Biochemist: A leucine on a loop between two strands marks this site on our target, a LysR family transcriptional regulator from Gammaproteobacteria.

The target sequence is: MENYSRANTGIDLNLIPVFIEIVRCGSMAKASVRLEMSRPAVSLALKRFNQLFDEPLFIRKGLYLEPTKKALELTHSLEQLMADIHHNIGAVNAEAEMV

The starting minibinder, 94 residues long, is: SRKEVEELIEELGDVVMNAFLWLIMEAGMPDEEALRRREELFRALKKLIRENGEVAREVRRVIRKYENAEDTIENLVRFLSELFEVAKKYGGLQ

Predicted structure:
Amino acid sequence: MENYSRANTGIDLNLIPVFIEIVRCGSMAKASVRLEMSRPAVSLALKRFNQLFDEPLFIRKGLYLEPTKKALELTHSLEQLMADIHHNIGAVNAEAEMV
Amino acid sequence: SRKEVEELIEELGDVVMNAFLWLIMEAGMPDEEALRRREELFRALKKLIRENGEVAREVRRVIRKYENAEDTIENLVRFLSELFEVAKKYGGLQ
């Protein structure tokens, strides 16, 4: 087993798009349709993502979820980070093709 | 209408997902039990709603009864219990 090799963060980055989409849609069910994921998979992903933090990212409003201020701030930051990643990958590919 | 029925099914799926998520997180319900009961309830009611307009009306009434209820675990349990009662009444569950 690789004691030294990976998981410096321990974060499953595949959870990030799921979290973002739930915040965008306001609904796990709508997010599951947009992500083409099963409802159990979306619910599990959200539970796992919430476990990374020591405060709630969603509060209950009757039967519905409402993102906290921290969740909204995090979504904004993560959307920007994802955009920067895509931009940097695209820039490398465009430079390679122009040779 | 068919559109209204499908909109109800989508809303039902969402509020049932939310309710079981909160039971896991705040009441300590085991993950596997919550998943099993959520799928059992949702599949039964989805089928019944499509087959019987009275079930659709009963499910909508239960959702509206609890959508603005005080945010307590007891109200989540009551909400789910009433939905299970509807499913049992119309032959969707044991």

How do they meet?

Structural biologist: All structures and outcomes here are computed, not measured. That leucine, target Leu63, lies against binder Val15, Tyr66 and Phe79. The binder's first helix runs across target Met28, Ala29 and Leu65, while its second faces the target helix carrying Arg39 and Lys47.

Biochemist: What does changing the binder with Ala69Leu do?

Structural biologist: The candidate ranks about level with the start, which stays the running best. This loop alanine grazes target Gly62, and leucine finds no lasting partner. Contacts appear elsewhere, including a hydrogen bond from binder Arg38 to target Ser43, without net benefit.

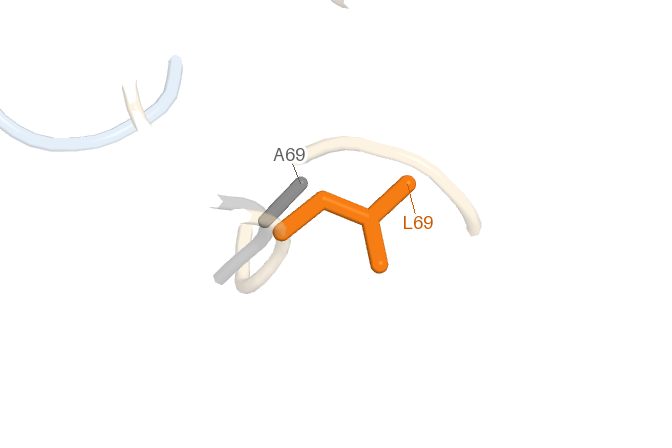
Ala69Leu, with the old side chain gray and the new orange; target residues, otherwise blue, are too distant to appear. Throughout, dashed lines are the polar contacts of just the one model drawn; the text goes by what most predictions agree on, which may be fewer bonds.

Biochemist: And Ile63Phe?

Structural biologist: It ranks lower. Binder Ile63, in the third helix, lightly touches target Leu63 and Tyr64. With phenylalanine the binder cannot be placed reliably, perhaps because the ring crowds this edge.

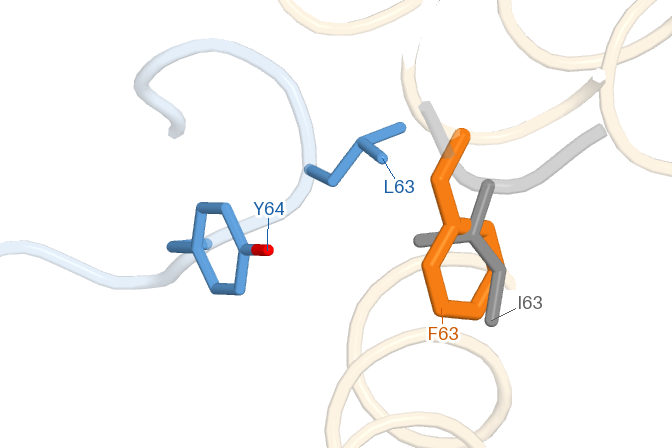
Binder Ile63Phe beside target Leu63 and Tyr64.

Biochemist: What about Asp14Tyr?

Structural biologist: That ranks far lower. From the first helix, aspartate hydrogen-bonds to target Ser27 and the backbone of Met28 and Ala29. A small carboxylate suits the exposed amides at a helix's start. Tyrosine probably cannot fit there, and the predicted complex becomes uncertain.

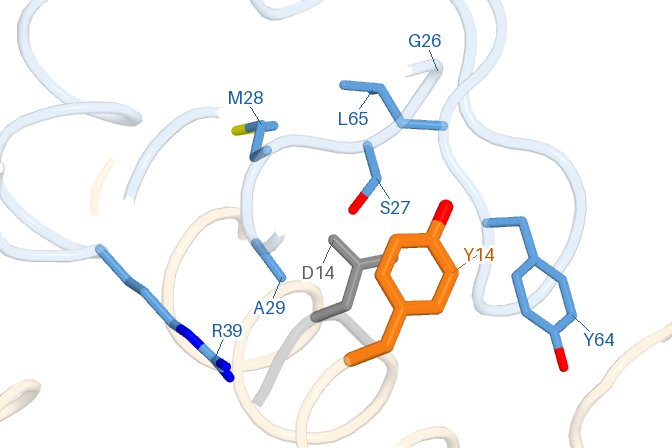
Asp14Tyr with target Ser27, Met28 and Ala29.

Biochemist: How does Ile9Tyr fare?

Structural biologist: It ranks higher and becomes the running best. This first-helix isoleucine has no steady target partner, whereas tyrosine just reaches target Arg39. Binder Glu67 also gains a backbone-to-backbone hydrogen bond with target Leu63, so the benefit may be partly indirect.

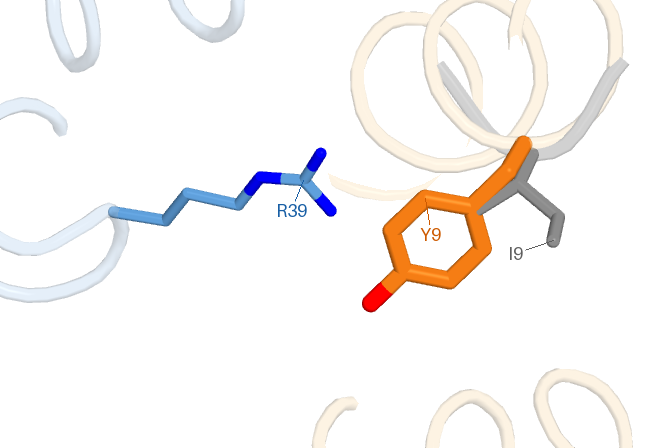
Ile9Tyr near target Arg39.

Biochemist: And Val15Met together with Thr72Asp?

Structural biologist: The pair ranks far lower, with no dependable docking. Binder Val15 rests on target Leu63 and Tyr64, and the backbone of binder Thr72, in a loop, hydrogen-bonds to target Arg60. Methionine may be too long, or aspartate may disturb the loop; the effects cannot be separated.

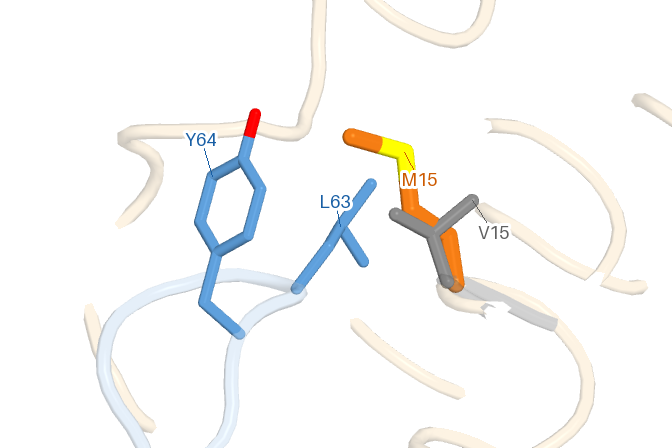
Val15Met with target Leu63 and Tyr64.

Biochemist: What happens with Glu67Ala?

Structural biologist: The ranking hardly moves, so glutamate stays. Its backbone bond from the third helix to target Leu63 gives way to light contacts along target Lys61 to Tyr64, while binder Asp31 settles against target Lys47. The glutamate side chain seems dispensable.

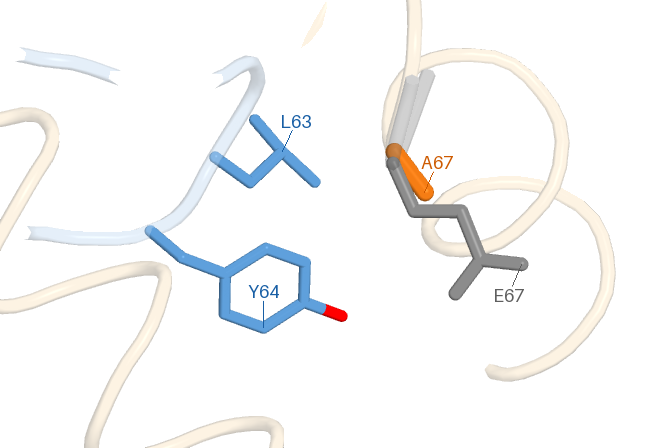
Glu67Ala beside target Leu63 and Tyr64.

Biochemist: And Asp14Ala with Glu67Asp?

Structural biologist: This candidate ranks far lower, and its placement is unreliable. Alanine cannot reproduce the aspartate's hydrogen bonds to target Ser27, Met28 and Ala29. That is the likelier cause, since binder position 67 tolerates alanine, though aspartate there might upset the backbone bond to target Leu63.

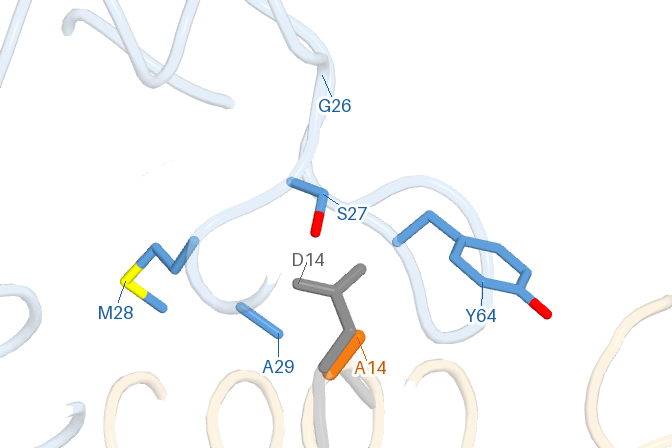
Asp14Ala laid onto the earlier pose, with target Ser27, Met28 and Ala29.

Biochemist: What does Phe79Ile give?

Structural biologist: A much lower rank, and no trustworthy complex. Phenylalanine reaches from the fourth helix to target Leu63. Isoleucine is also hydrophobic, but probably too short to fill that space.

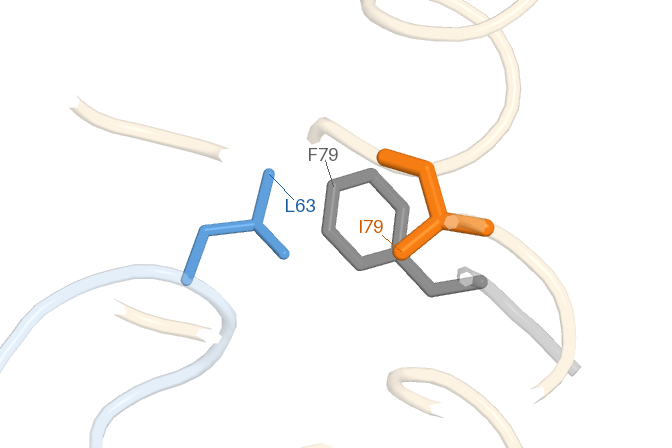
Phe79Ile with target Leu63.

Biochemist: How about Glu10Gln plus Leu21Pro?

Structural biologist: Together they rank far lower, leaving the docking unresolved. Binder Glu10 only brushes target Ala29, while Leu21 sits against target Met28. Proline plausibly distorts the first helix, although neither change is tested alone.

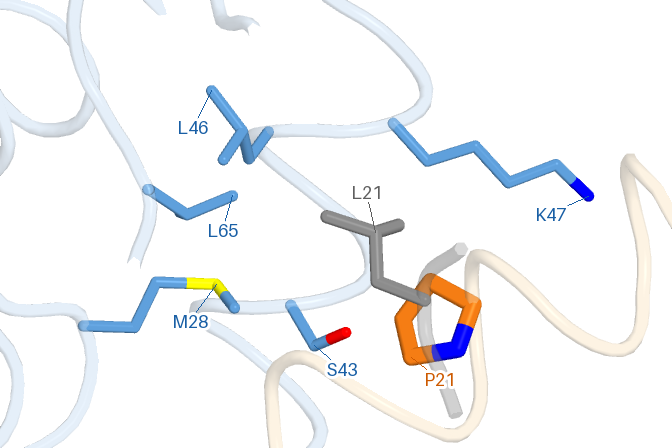
Leu21Pro superposed on the earlier pose, near target Met28, Leu46 and Lys47.

Biochemist: And Asn18Arg?

Structural biologist: It ranks far below the running best. This first-helix asparagine hydrogen-bonds to the backbone of target Leu63 and lies against Leu65. Arginine yields no reliable arrangement, presumably because it is too long for such a close fit.

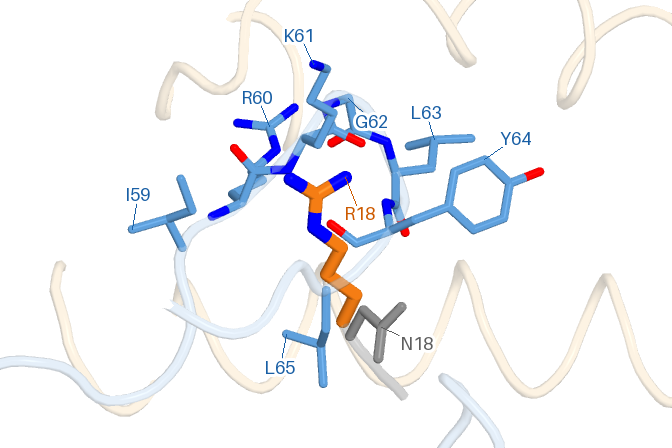
Asn18Arg laid onto the earlier pose, along target Ile59 to Leu65.

Biochemist: What about Leu35Ile?

Structural biologist: The rank is essentially unchanged, and leucine stays. Isoleucine loses this second-helix contact with target Pro40, suggesting that it contributes little in this design.

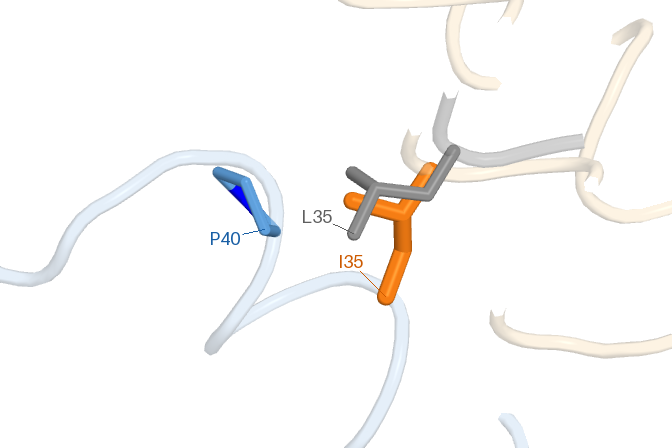
Leu35Ile near target Pro40.

Biochemist: And Tyr9Ala?

Structural biologist: That ranks far lower, with no convincing placement. Losing a glancing contact with target Arg39 hardly explains it. Since isoleucine falls between alanine and tyrosine, bulk here may support the binder's own structure.

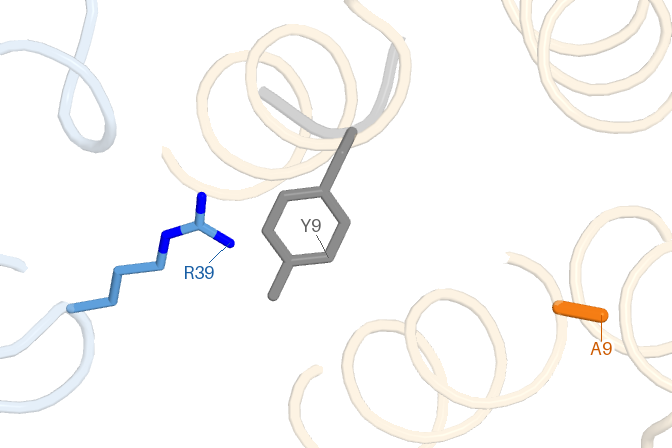
Tyr9Ala superposed on the earlier pose, with target Arg39.

Biochemist: How does Phe79Val compare?

Structural biologist: Far lower than the running best. The ring against target Leu63 is gone and the docking is uncertain, as with isoleucine. Hydrophobicity alone seems insufficient here.

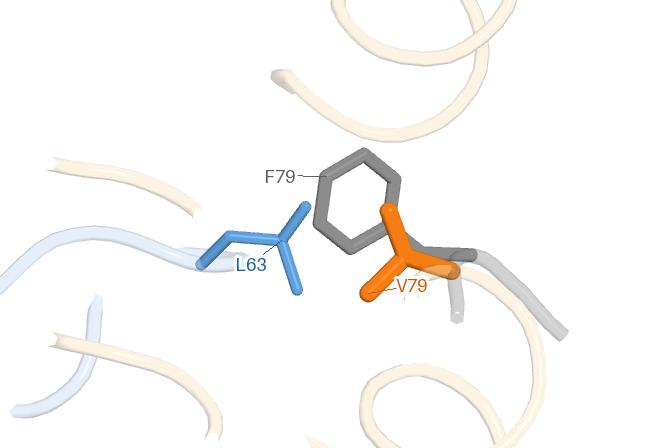
Phe79Val beside target Leu63.

Biochemist: What do Asp31Glu and Phe42Leu do together?

Structural biologist: They rank lower. Both sit in the second helix. Glutamate keeps the salt bridge to target Lys47 and adds contact with Leu44, while leucine skims target Arg39 as phenylalanine does. Binder Lys46 now approaches that arginine, so repulsion may contribute, but neither change can be singled out.

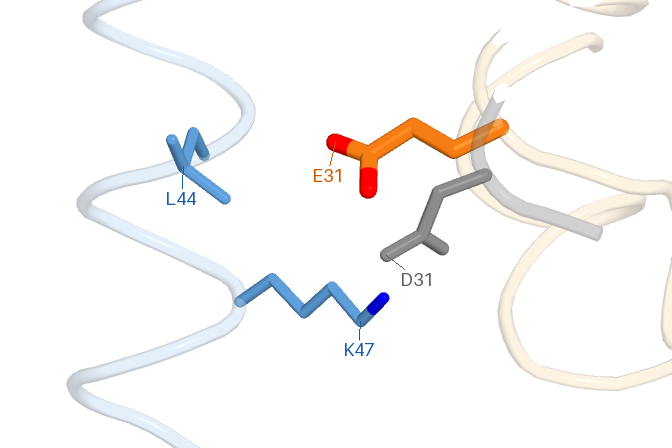
Asp31Glu with target Leu44 and Lys47.

Biochemist: And Leu21Phe?

Structural biologist: This ranks higher and is carried forward. Leucine rests on target Met28; phenylalanine also reaches Leu46 and Lys47, apparently filling a nonpolar patch more fully. Binder Met25 gains contact with target Lys47 too. The gain comes despite losing hydrogen bonds from binder Asp14 and Glu67 to the backbones of target Met28 and Leu63, respectively.

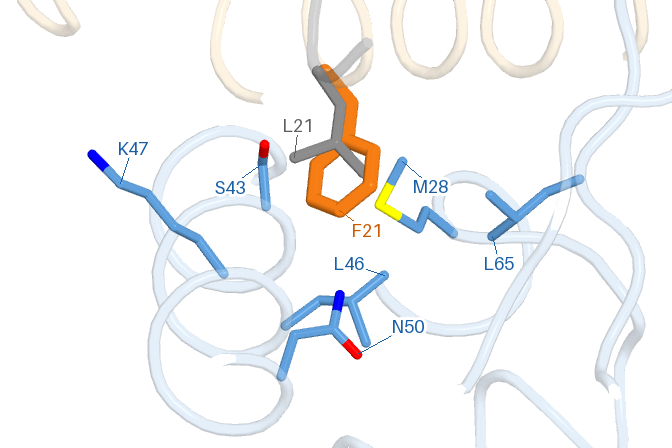
Leu21Phe among target Met28, Leu46 and Lys47.

Biochemist: What about Trp22Leu with Arg38Gln?

Structural biologist: The pair ranks far higher, becoming the running best. In the first helix, leucine keeps tryptophan's contacts with target Arg60 and Leu65 but gives up Phe58 and Ile59. In the second, arginine lies against target Pro40, whereas glutamine only grazes Arg39, Pro40 and Ser43. Binder Asp31 and Leu35 gain contact with target Leu44, while binder Asp71 loses a backbone hydrogen bond to target Arg60. Less bulk, or less positive charge near target Arg39, may improve the seating; the credit belongs to the pair.

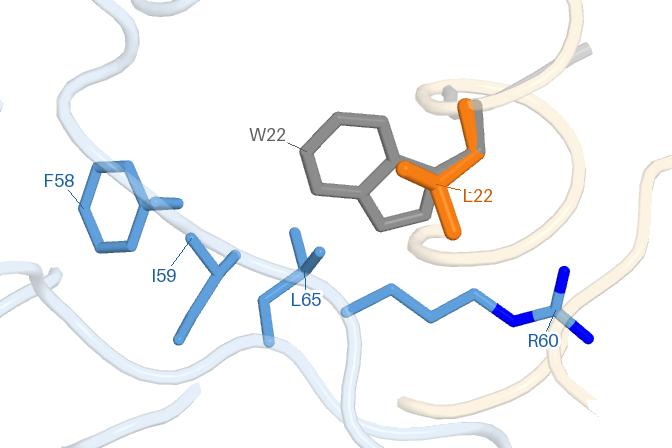
Trp22Leu with target Phe58, Ile59, Arg60 and Leu65.

Biochemist: And Phe21Trp with Leu76Phe?

Structural biologist: It ranks lower and is dropped. Tryptophan keeps phenylalanine's partners, adds target Ser43 and Asn50, and hydrogen-bonds to the Ser43 backbone. Binder position 76, in the fourth helix, now touches target Leu63 as well as Arg60. That arginine gains a salt bridge with binder Glu26 but loses its bond to the backbone of binder Thr72. These contacts do not clearly explain the decline, though crowding is possible.

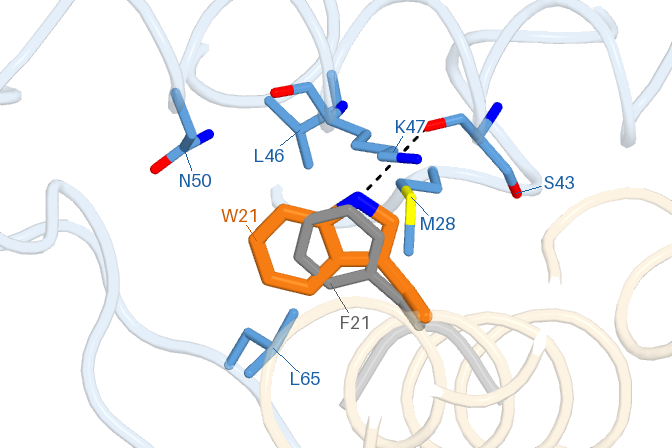
Phe21Trp among target Met28, Ser43, Leu46 and Asn50.

Biochemist: Which design is best overall?

Structural biologist: The one carrying Ile9Tyr, Leu21Phe, Trp22Leu and Arg38Gln. It ranks far higher than the start, with a confidently predicted interface.

Its sequence is: SRKEVEELYEELGDVVMNAFFLLIMEAGMPDEEALRRQEELFRALKKLIRENGEVAREVRRVIRKYENAEDTIENLVRFLSELFEVAKKYGGLQ

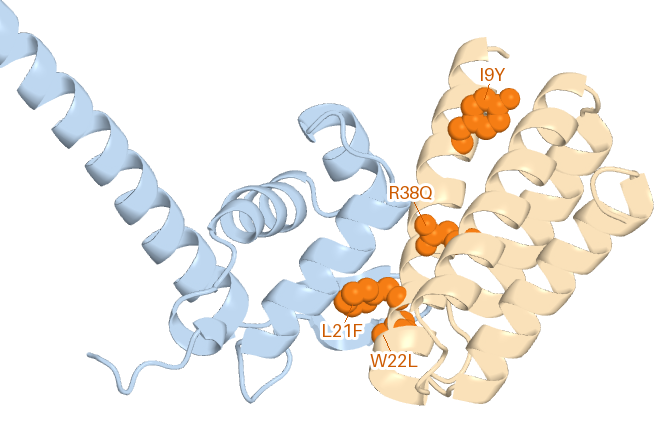
The final complex, with the target pale blue, the binder pale orange and the changed side chains as orange spheres.

Biochemist: So what does this target want from a binder?

Structural biologist: The predictions favor a first helix with short polar anchors: Asp14 at target Ser27, and Asn18 at the backbone of target Leu63. Beside them they favor nonpolar packing, with binder Phe21 against target Met28, Leu46, Lys47 and Leu65, and binder Val15, Tyr66 and the Phe79 ring around target Leu63. Tyrosine is preferred at binder position 9, and Leu22 with Gln38 as a pair. In the final model, acidic binder residues Asp31, Glu39 and Asp71 meet target Lys47, Arg39 and Arg60, respectively.

The predictions argue against replacing the polar anchors, shrinking binder positions 9 or 79, putting phenylalanine at binder position 63 and, probably, placing proline in the first helix. Nor do they reward bulk for its own sake: a design can touch more of the target and still rank lower.